A tryptophan lies among glutamates, arginines and small side chains at this helical site on a WXG100 family type VII secretion target from Verrucomicrobiota. The binder was a 124-residue nanobody, numbered sequentially rather than by an antibody scheme. All structures and binding outcomes here came from prediction, and none from measurement.

Target sequence: MSLAGQRSRIVGLTRELASHWERTRESWRDAQAQEFERKYLEEIHSGVSAAIAAMDQIDKQISKLRNDCG

Starting nanobody: QVQLQESGGGLVQAGGSLRLSCAASEHTRRFYNMGWFRQAPGKEREFVAAIFTSSGRTYYADSVKGRFTISRDNAKRTQYLQMSSLKPEDTAVYYCAAVRTFGLLYVGEGYDYWGQGTQVTVSS

Predicted complex (target, then binder):
Amino acid sequence: MSLAGQRSRIVGLTRELASHWERTRESWRDAQAQEFERKYLEEIHSGVSAAIAAMDQIDKQISKLRNDCG
Amino acid sequence: QVQLQESGGGLVQAGGSLRLSCAASEHTRRFYNMGWFRQAPGKEREFVAAIFTSSGRTYYADSVKGRFTISRDNAKRTQYLQMSSLKPEDTAVYYCAAVRTFGLLYVGEGYDYWGQGTQVTVSS
């Protein structure tokens, strides 16, 4: 699977996680749910976001090399 | 339907400051992530800053770190981008973005709601 394909799959998985959490949050809204958001979900999304940004930077450098080298 | 509206853009000299504001049209649900992006003519839209509204944790692009501050006023339901030490390369249309649940911070795919943009022009 290409780097672009892996990126797309990761983006899709983060959207699935967000949808699942939104459904869970409809019935779980106490202080423990807020704690879960801060401790776990924020960290997951921060880490995945950094990974996506790194993949995008790698893709840009690969495209630049291909254009420069013909 | 949530609509975002930016304000505070304009023309400013290099070294100057501006504060951008972003107001949401609906108050019944909180946004999970809020952020700012910018796009200069002929360039791709790029990430500027983001905030998790629950924790208040903030994130910045390397190009603006130390010069820009994102913040949120929960009472006014408004987010702000304080821009200082502005440079000509900061010239762009600035877009406010938000999402009601979790989203990716640094890429547009992480946000569902966008403002119309406000022009910031930094003269040399």
């Amino acid at each position: 699977m290409s780097l672009a394909g892996q990126r797309s799959r990761i983006v899709g998985l983060t959207r699935e996680l967000a949808s699942h959490w939104e459904r869970t949050r409809e019935s779980w809204r106490d202080a423990q749910a807020q704690e879960f958001e801060r401790k776990y979900l924020e960290e997951i999304h921060s880490g995945v976001s950094a990974a996506i940004a790194a993949m995008d930077q790698i893709d840009k450098q690969i495209s630049k090399l291909r254009n420069d080298c013909g | 339907q949530v609509q975002l509206q930016e304000s505070g853009g304009g023309l400013v000299q290099a070294g100057g400051s501006l504060r951008l504001s972003c107001a949401a049209s609906e108050h019944t649900r909180r946004f999970y992530n809020m952020g700012w992006f910018r796009q200069a003519p002929g360039k791709e839209r790029e990430f500027v800053a983001a905030i998790f509204t629950s924790s208040g944790r903030t994130y910045y692009a390397d190009s603006v770190k130390g010069r820009f501050t994102i913040s949120r006023d929960n009472a006014k339901r408004t987010q702000y981008l304080q821009m200082s030490s502005l440079k000509p390369e900061d010239t762009a249309v600035y877009y406010c973005a938000a999402v009601r649940t979790f989203g990716l911070l640094y890429v547009g795919e992480g946000y569902d709601y966008w403002g119309q943009g406000t022009q910031v022009t930094v003269s040399s």

Each variant was made from the template, the best design up to that point, and compared with it. Mutations always refer to the nanobody.

The first variant combined F52L in CDR2 with F102V and L104R in CDR3, for a large predicted loss. F52 had rested on target E42, F102 among target W21, E37, L41, E42 and H45, and L104 against target V11, T14, V48 and S49. The variant could not be placed reliably. Shrinking two rings and putting a charge on a largely nonpolar patch could each have contributed.

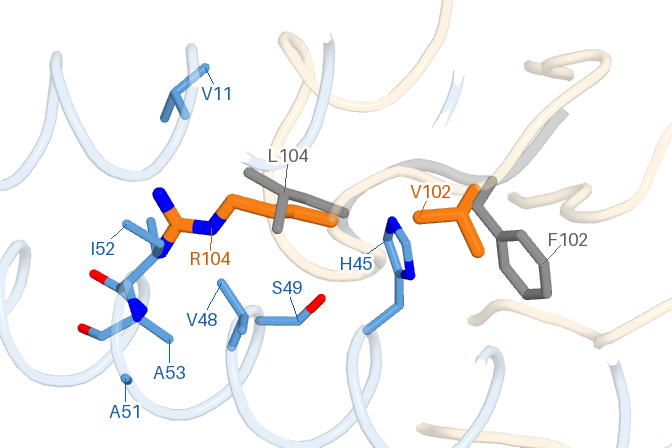
F102V and L104R overlaid on the template's pose near target V11, H45, V48 and I52, with old side chains gray, new ones orange and target residues blue. Dashes in these pictures mark polar contacts in a single prediction; the discussion ignores those that don't recur across predictions.

R29H in CDR1, with G103E and Y106K in CDR3, was predicted to be very damaging. R29 had formed a salt bridge with target E22, G103 had grazed target H45, and Y106 had covered target S49 and A50. No dependable pose emerged, and the mutations' effects could not be separated.

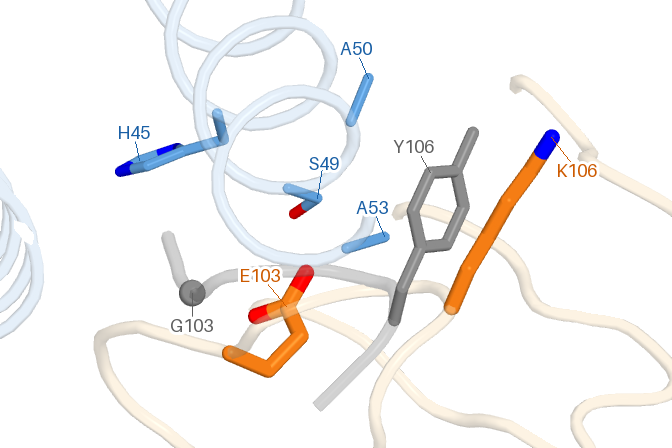
Y106K and G103E with target H45, S49, A50 and A53.

R29F alone gave a predicted loss. Phenylalanine cannot replace arginine's salt bridge to target E22, a possible cause, though the variant's pose was too uncertain to confirm it.

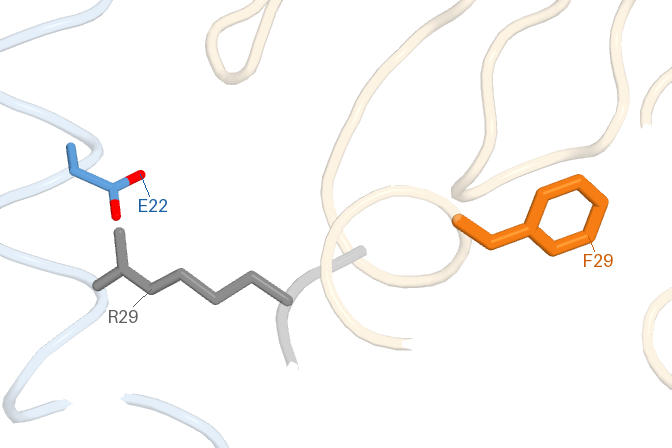
R29F overlaid on the template's pose beside target E22.

F102Y was predicted to be advantageous and became the template. The ring kept its packing on target W21, E37, L41, E42 and H45, while the tyrosine added a hydrogen bond to E37, with which nanobody Y32 lost contact. A ring with a polar tip seemed to suit this mixture of nonpolar and acidic neighbors.

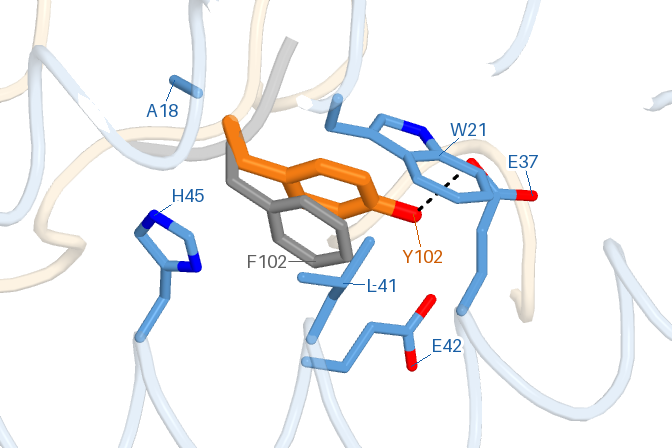
F102Y among target W21, E37, L41, E42 and H45.

T101Y in CDR3 was predicted to be tolerated, but was not kept. Threonine had touched target A18 and E22, whereas tyrosine touched only E22, and nanobody S54 lost a hydrogen bond to target E42. The extra bulk apparently offered no net benefit.

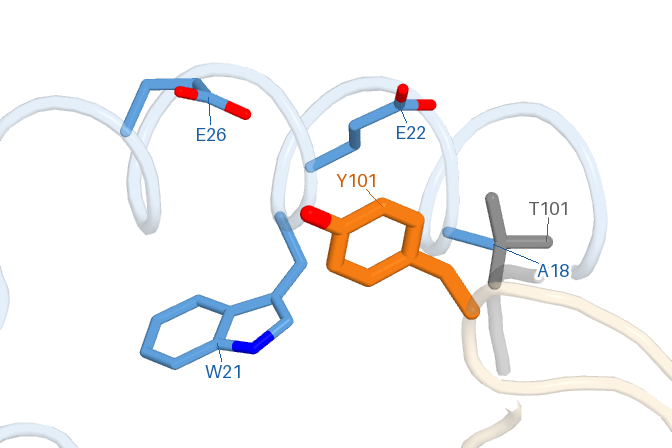
T101Y near target A18, W21 and E22.

With L105V in CDR3, predicted binding was essentially unchanged, and the template stayed. Valine preserved leucine's packing on target S46 and its backbone hydrogen bond to target S49, which needs no particular side chain. Nearby, nanobody L104 reached target I52 and the Y106 backbone bonded to S49, without evident advantage.

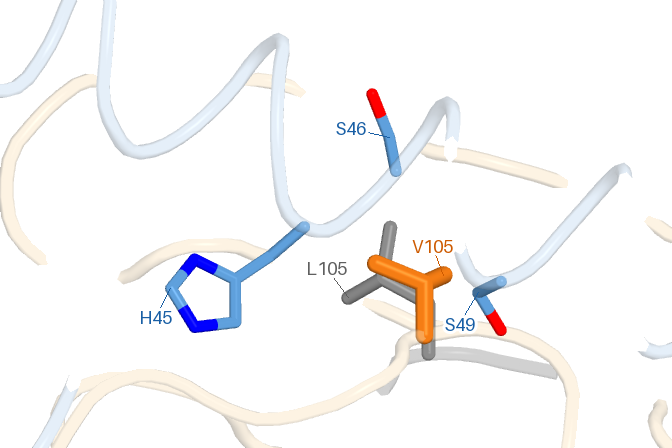
L105V beside target H45, S46 and S49.

G103N brought a predicted loss. Where glycine had skimmed target H45, asparagine only brushed target T14, R15, H45 and S49, although nanobody L104 gained contact with target I52. These contacts did not explain the result, but the loop may need glycine's backbone freedom.

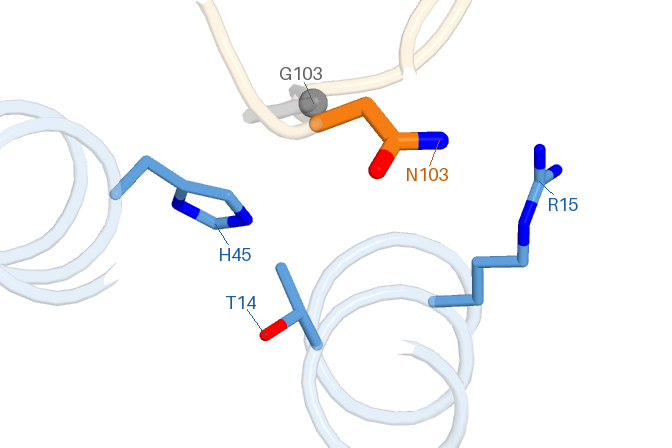
G103N near target T14, R15 and H45.

R57M and Y59S in CDR2, together with L104I, produced a large predicted loss. R57 had made salt bridges with target E42 and E43, Y59 had leaned on target S46, and L104 had occupied the patch around target V48. With no trustworthy pose, the lost charge, lost ring and altered branching all remained suspects.

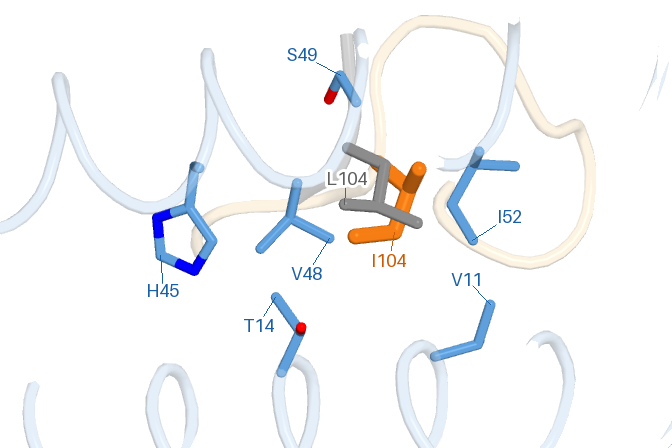
L104I near target V11, T14, V48 and I52.

Y102N was predicted to be severely damaging. Asparagine still hydrogen-bonded to target E37, but the packing on target W21, E37, L41, E42 and H45 vanished. This suggested that the bond was useful only alongside the ring's broad contact.

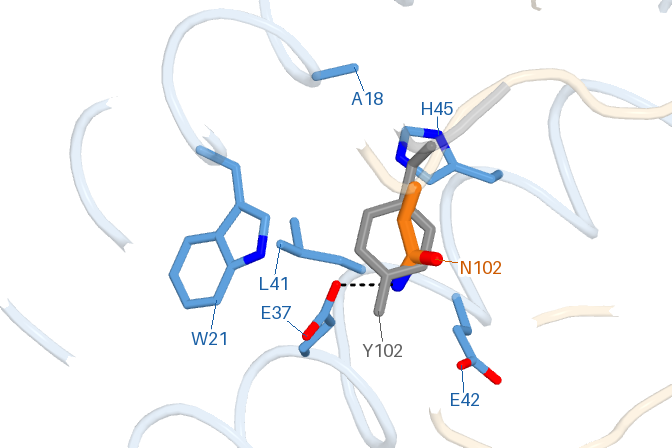
Y102N with target W21, E37, L41, E42 and H45.

A large predicted loss followed S55N in CDR2. Serine had sat against target R38 and hydrogen-bonded to target E42. Asparagine is polar too, but may have been too long for that space; its placement could not be established.

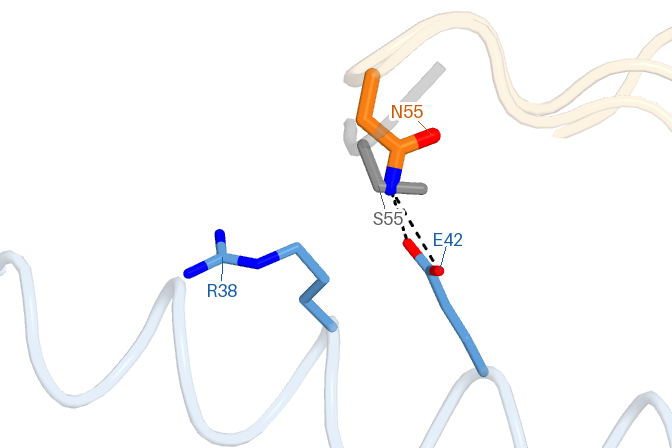
S55N beside target R38 and E42.

For R57Y, the predicted loss was large. Arginine had paired with target E42 and E43, and the tyrosine variant had no reliable pose. Since this mutation stood alone, it suggested that these glutamates favor a positive partner over a neutral ring.

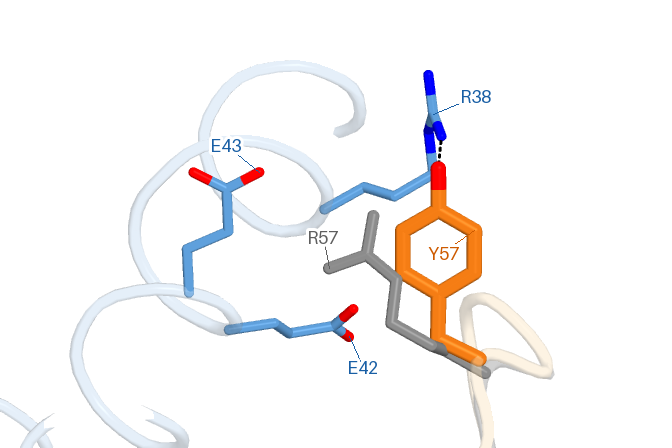
R57Y near target R38, E42 and E43.

The combination of R29N, Y59N and L104V was predicted to be highly damaging. In this template R29 made only glancing contact with target E22, while Y59 lay on target S46 and L104 on target V11, T14, V48 and S49. Shorter side chains may have reached less of that surface, but the complex was too uncertain to tell.

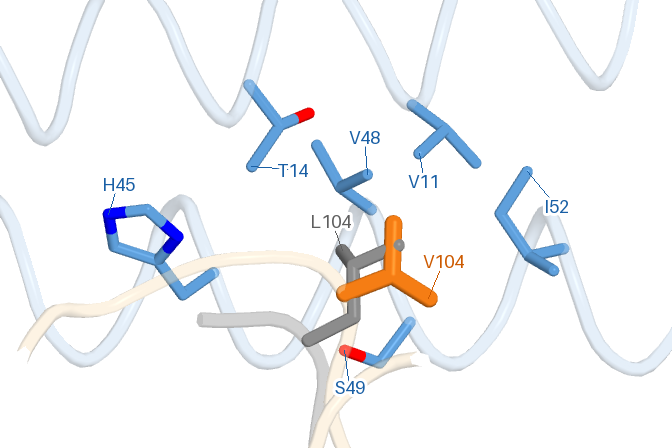
L104V near target V11, T14, V48 and I52.

S55V, G103Q and L105H together gave a large predicted loss. The template had S55 bonded to target E42, G103 close to target H45, and L105 against target S46. No credible pose was found. The missing hydroxyl and the replaced glycine were plausible causes, though neither was isolated.

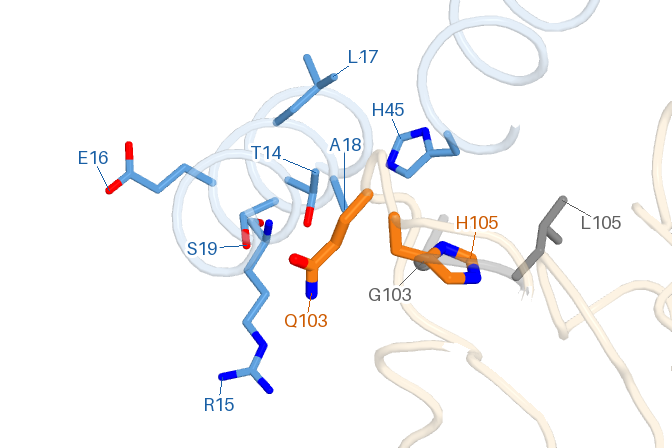
L105H and G103Q overlaid on the template's pose near target T14, R15, A18 and H45.

Y32R in CDR1 yielded a predicted gain and was carried forward. Tyrosine had hydrogen-bonded to target R25, whereas arginine formed salt bridges with target E22 and E37. These apparently outweighed its closeness to the positive R25. Elsewhere, nanobody R30 no longer sat near R25, the Y106 backbone bonded to target S49, and S54 lost its bond to target E42.

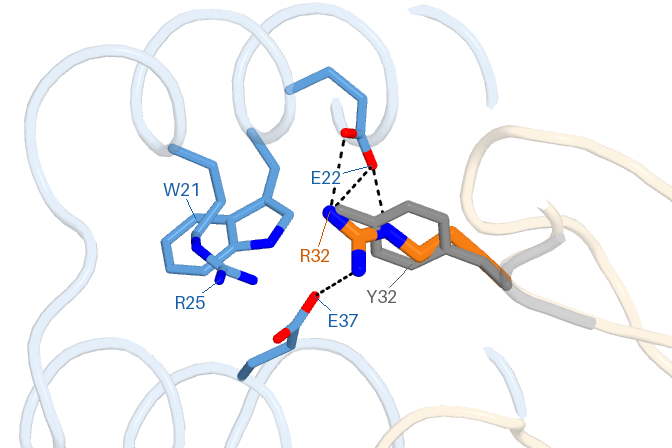
Y32R among target W21, E22, R25 and E37.

R32Y, N33F and Y102F, spanning CDR1 and CDR3, were predicted to be very damaging. Position 32 gave up its salt bridges and moved to target E42 and H45. Position 102 left target W21 and E37 for target V11, T14, R15 and A18, retaining H45, so the nanobody appeared to have shifted. Neither residue at 33 made steady contact. Two earlier gains had been reversed at once, but N33F might also have contributed.

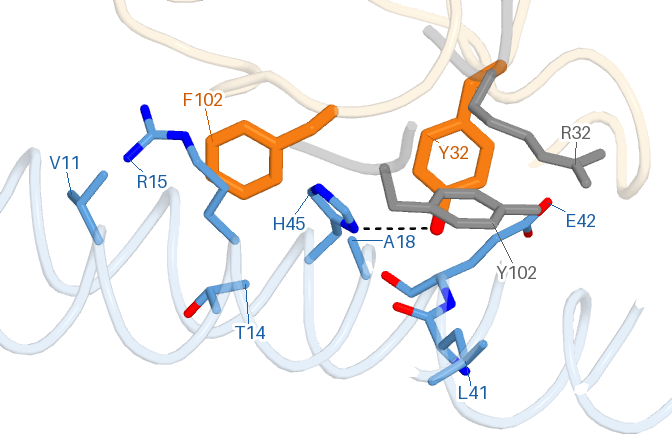
Y102F and R32Y with target V11, T14, A18, E42 and H45.

N33Y, F52Y and V107L, one in each CDR, made a predicted gain and formed the new template. F52 had only packed on target E42, while Y52 packed on target E42 and S46 and hydrogen-bonded to their backbone. The longer L107 extended valine's contact with target I52 to A53, and Y33 made no lasting contact. Nanobody S54 reached target E37, but R32 lost its bridge to E37, T101 left target E22 and Y102 left target L41. The added hydroxyl and nonpolar reach may both have helped, though no mutation could be credited alone.

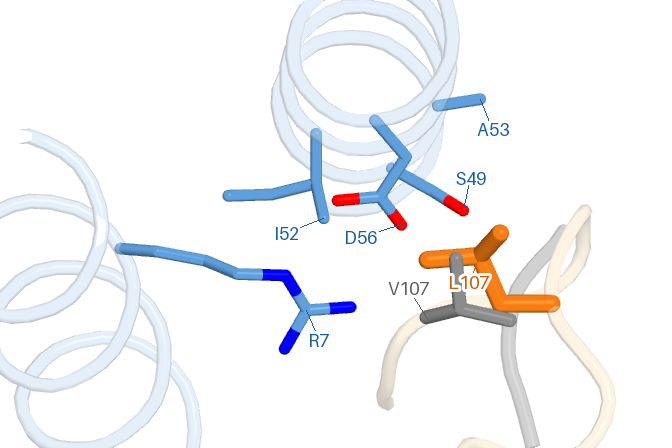
V107L near target S49, I52, A53 and D56.

Y106F resulted in a predicted loss. The ring still covered target S49 and A50, but its backbone hydrogen bond to S49 disappeared, while nanobody Y59 gained a bond to target S46 and T101 regained target E22. Removing a hydroxyl cannot directly break a backbone bond, so the loop may have shifted.

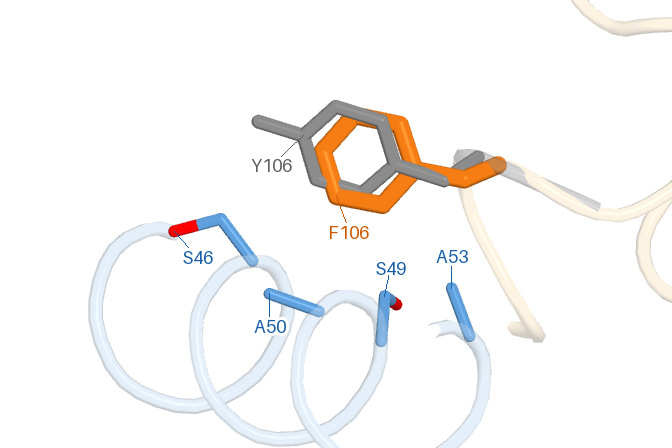
Y106F beside target S46, S49, A50 and A53.

The best design overall carried Y32R, N33Y, F52Y, F102Y and V107L. It showed a large predicted gain over the start, with a confidently modelled interface.

Final nanobody: QVQLQESGGGLVQAGGSLRLSCAASEHTRRFRYMGWFRQAPGKEREFVAAIYTSSGRTYYADSVKGRFTISRDNAKRTQYLQMSSLKPEDTAVYYCAAVRTYGLLYLGEGYDYWGQGTQVTVSS

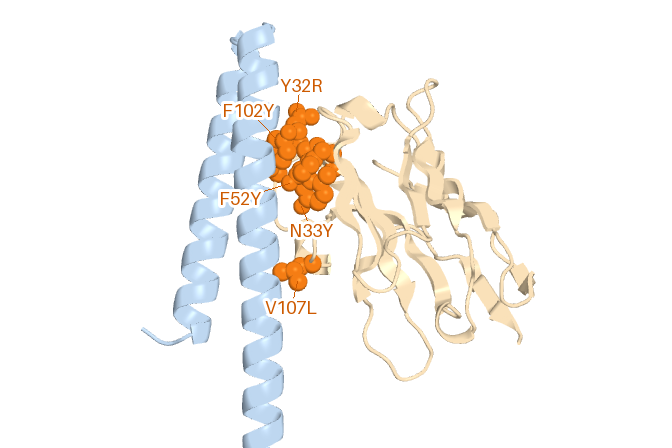
The final complex, with the target pale blue, the nanobody pale orange and side chains that differ from the start as orange spheres.

For this target, the predictions favored an aromatic ring with a polar tip at nanobody position 102, lying against target W21 and H45 and bonding to E37. Around it, they favored arginines at 32 and 57 facing target E22 and E43, and a small serine at 55 bonding to target E42. Tyrosine at 52 and leucine at 107 were supported only jointly with Y33.

Along the helix from target S46 to A53, the favored design placed Y59, L104, L105, Y106 and L107 against small or nonpolar residues, with backbone bonds to target S49. Nanobody E44 and E109 paired with target K60 and R7, although neither was varied. Positions 101 and 105 allowed some latitude. The predictions argued against shrinking the ring at 102, neutralizing 57, enlarging S55 or G103, and putting phenylalanine at 29 or 106. Every variant that replaced L104 also fared badly, but always in company with other mutations.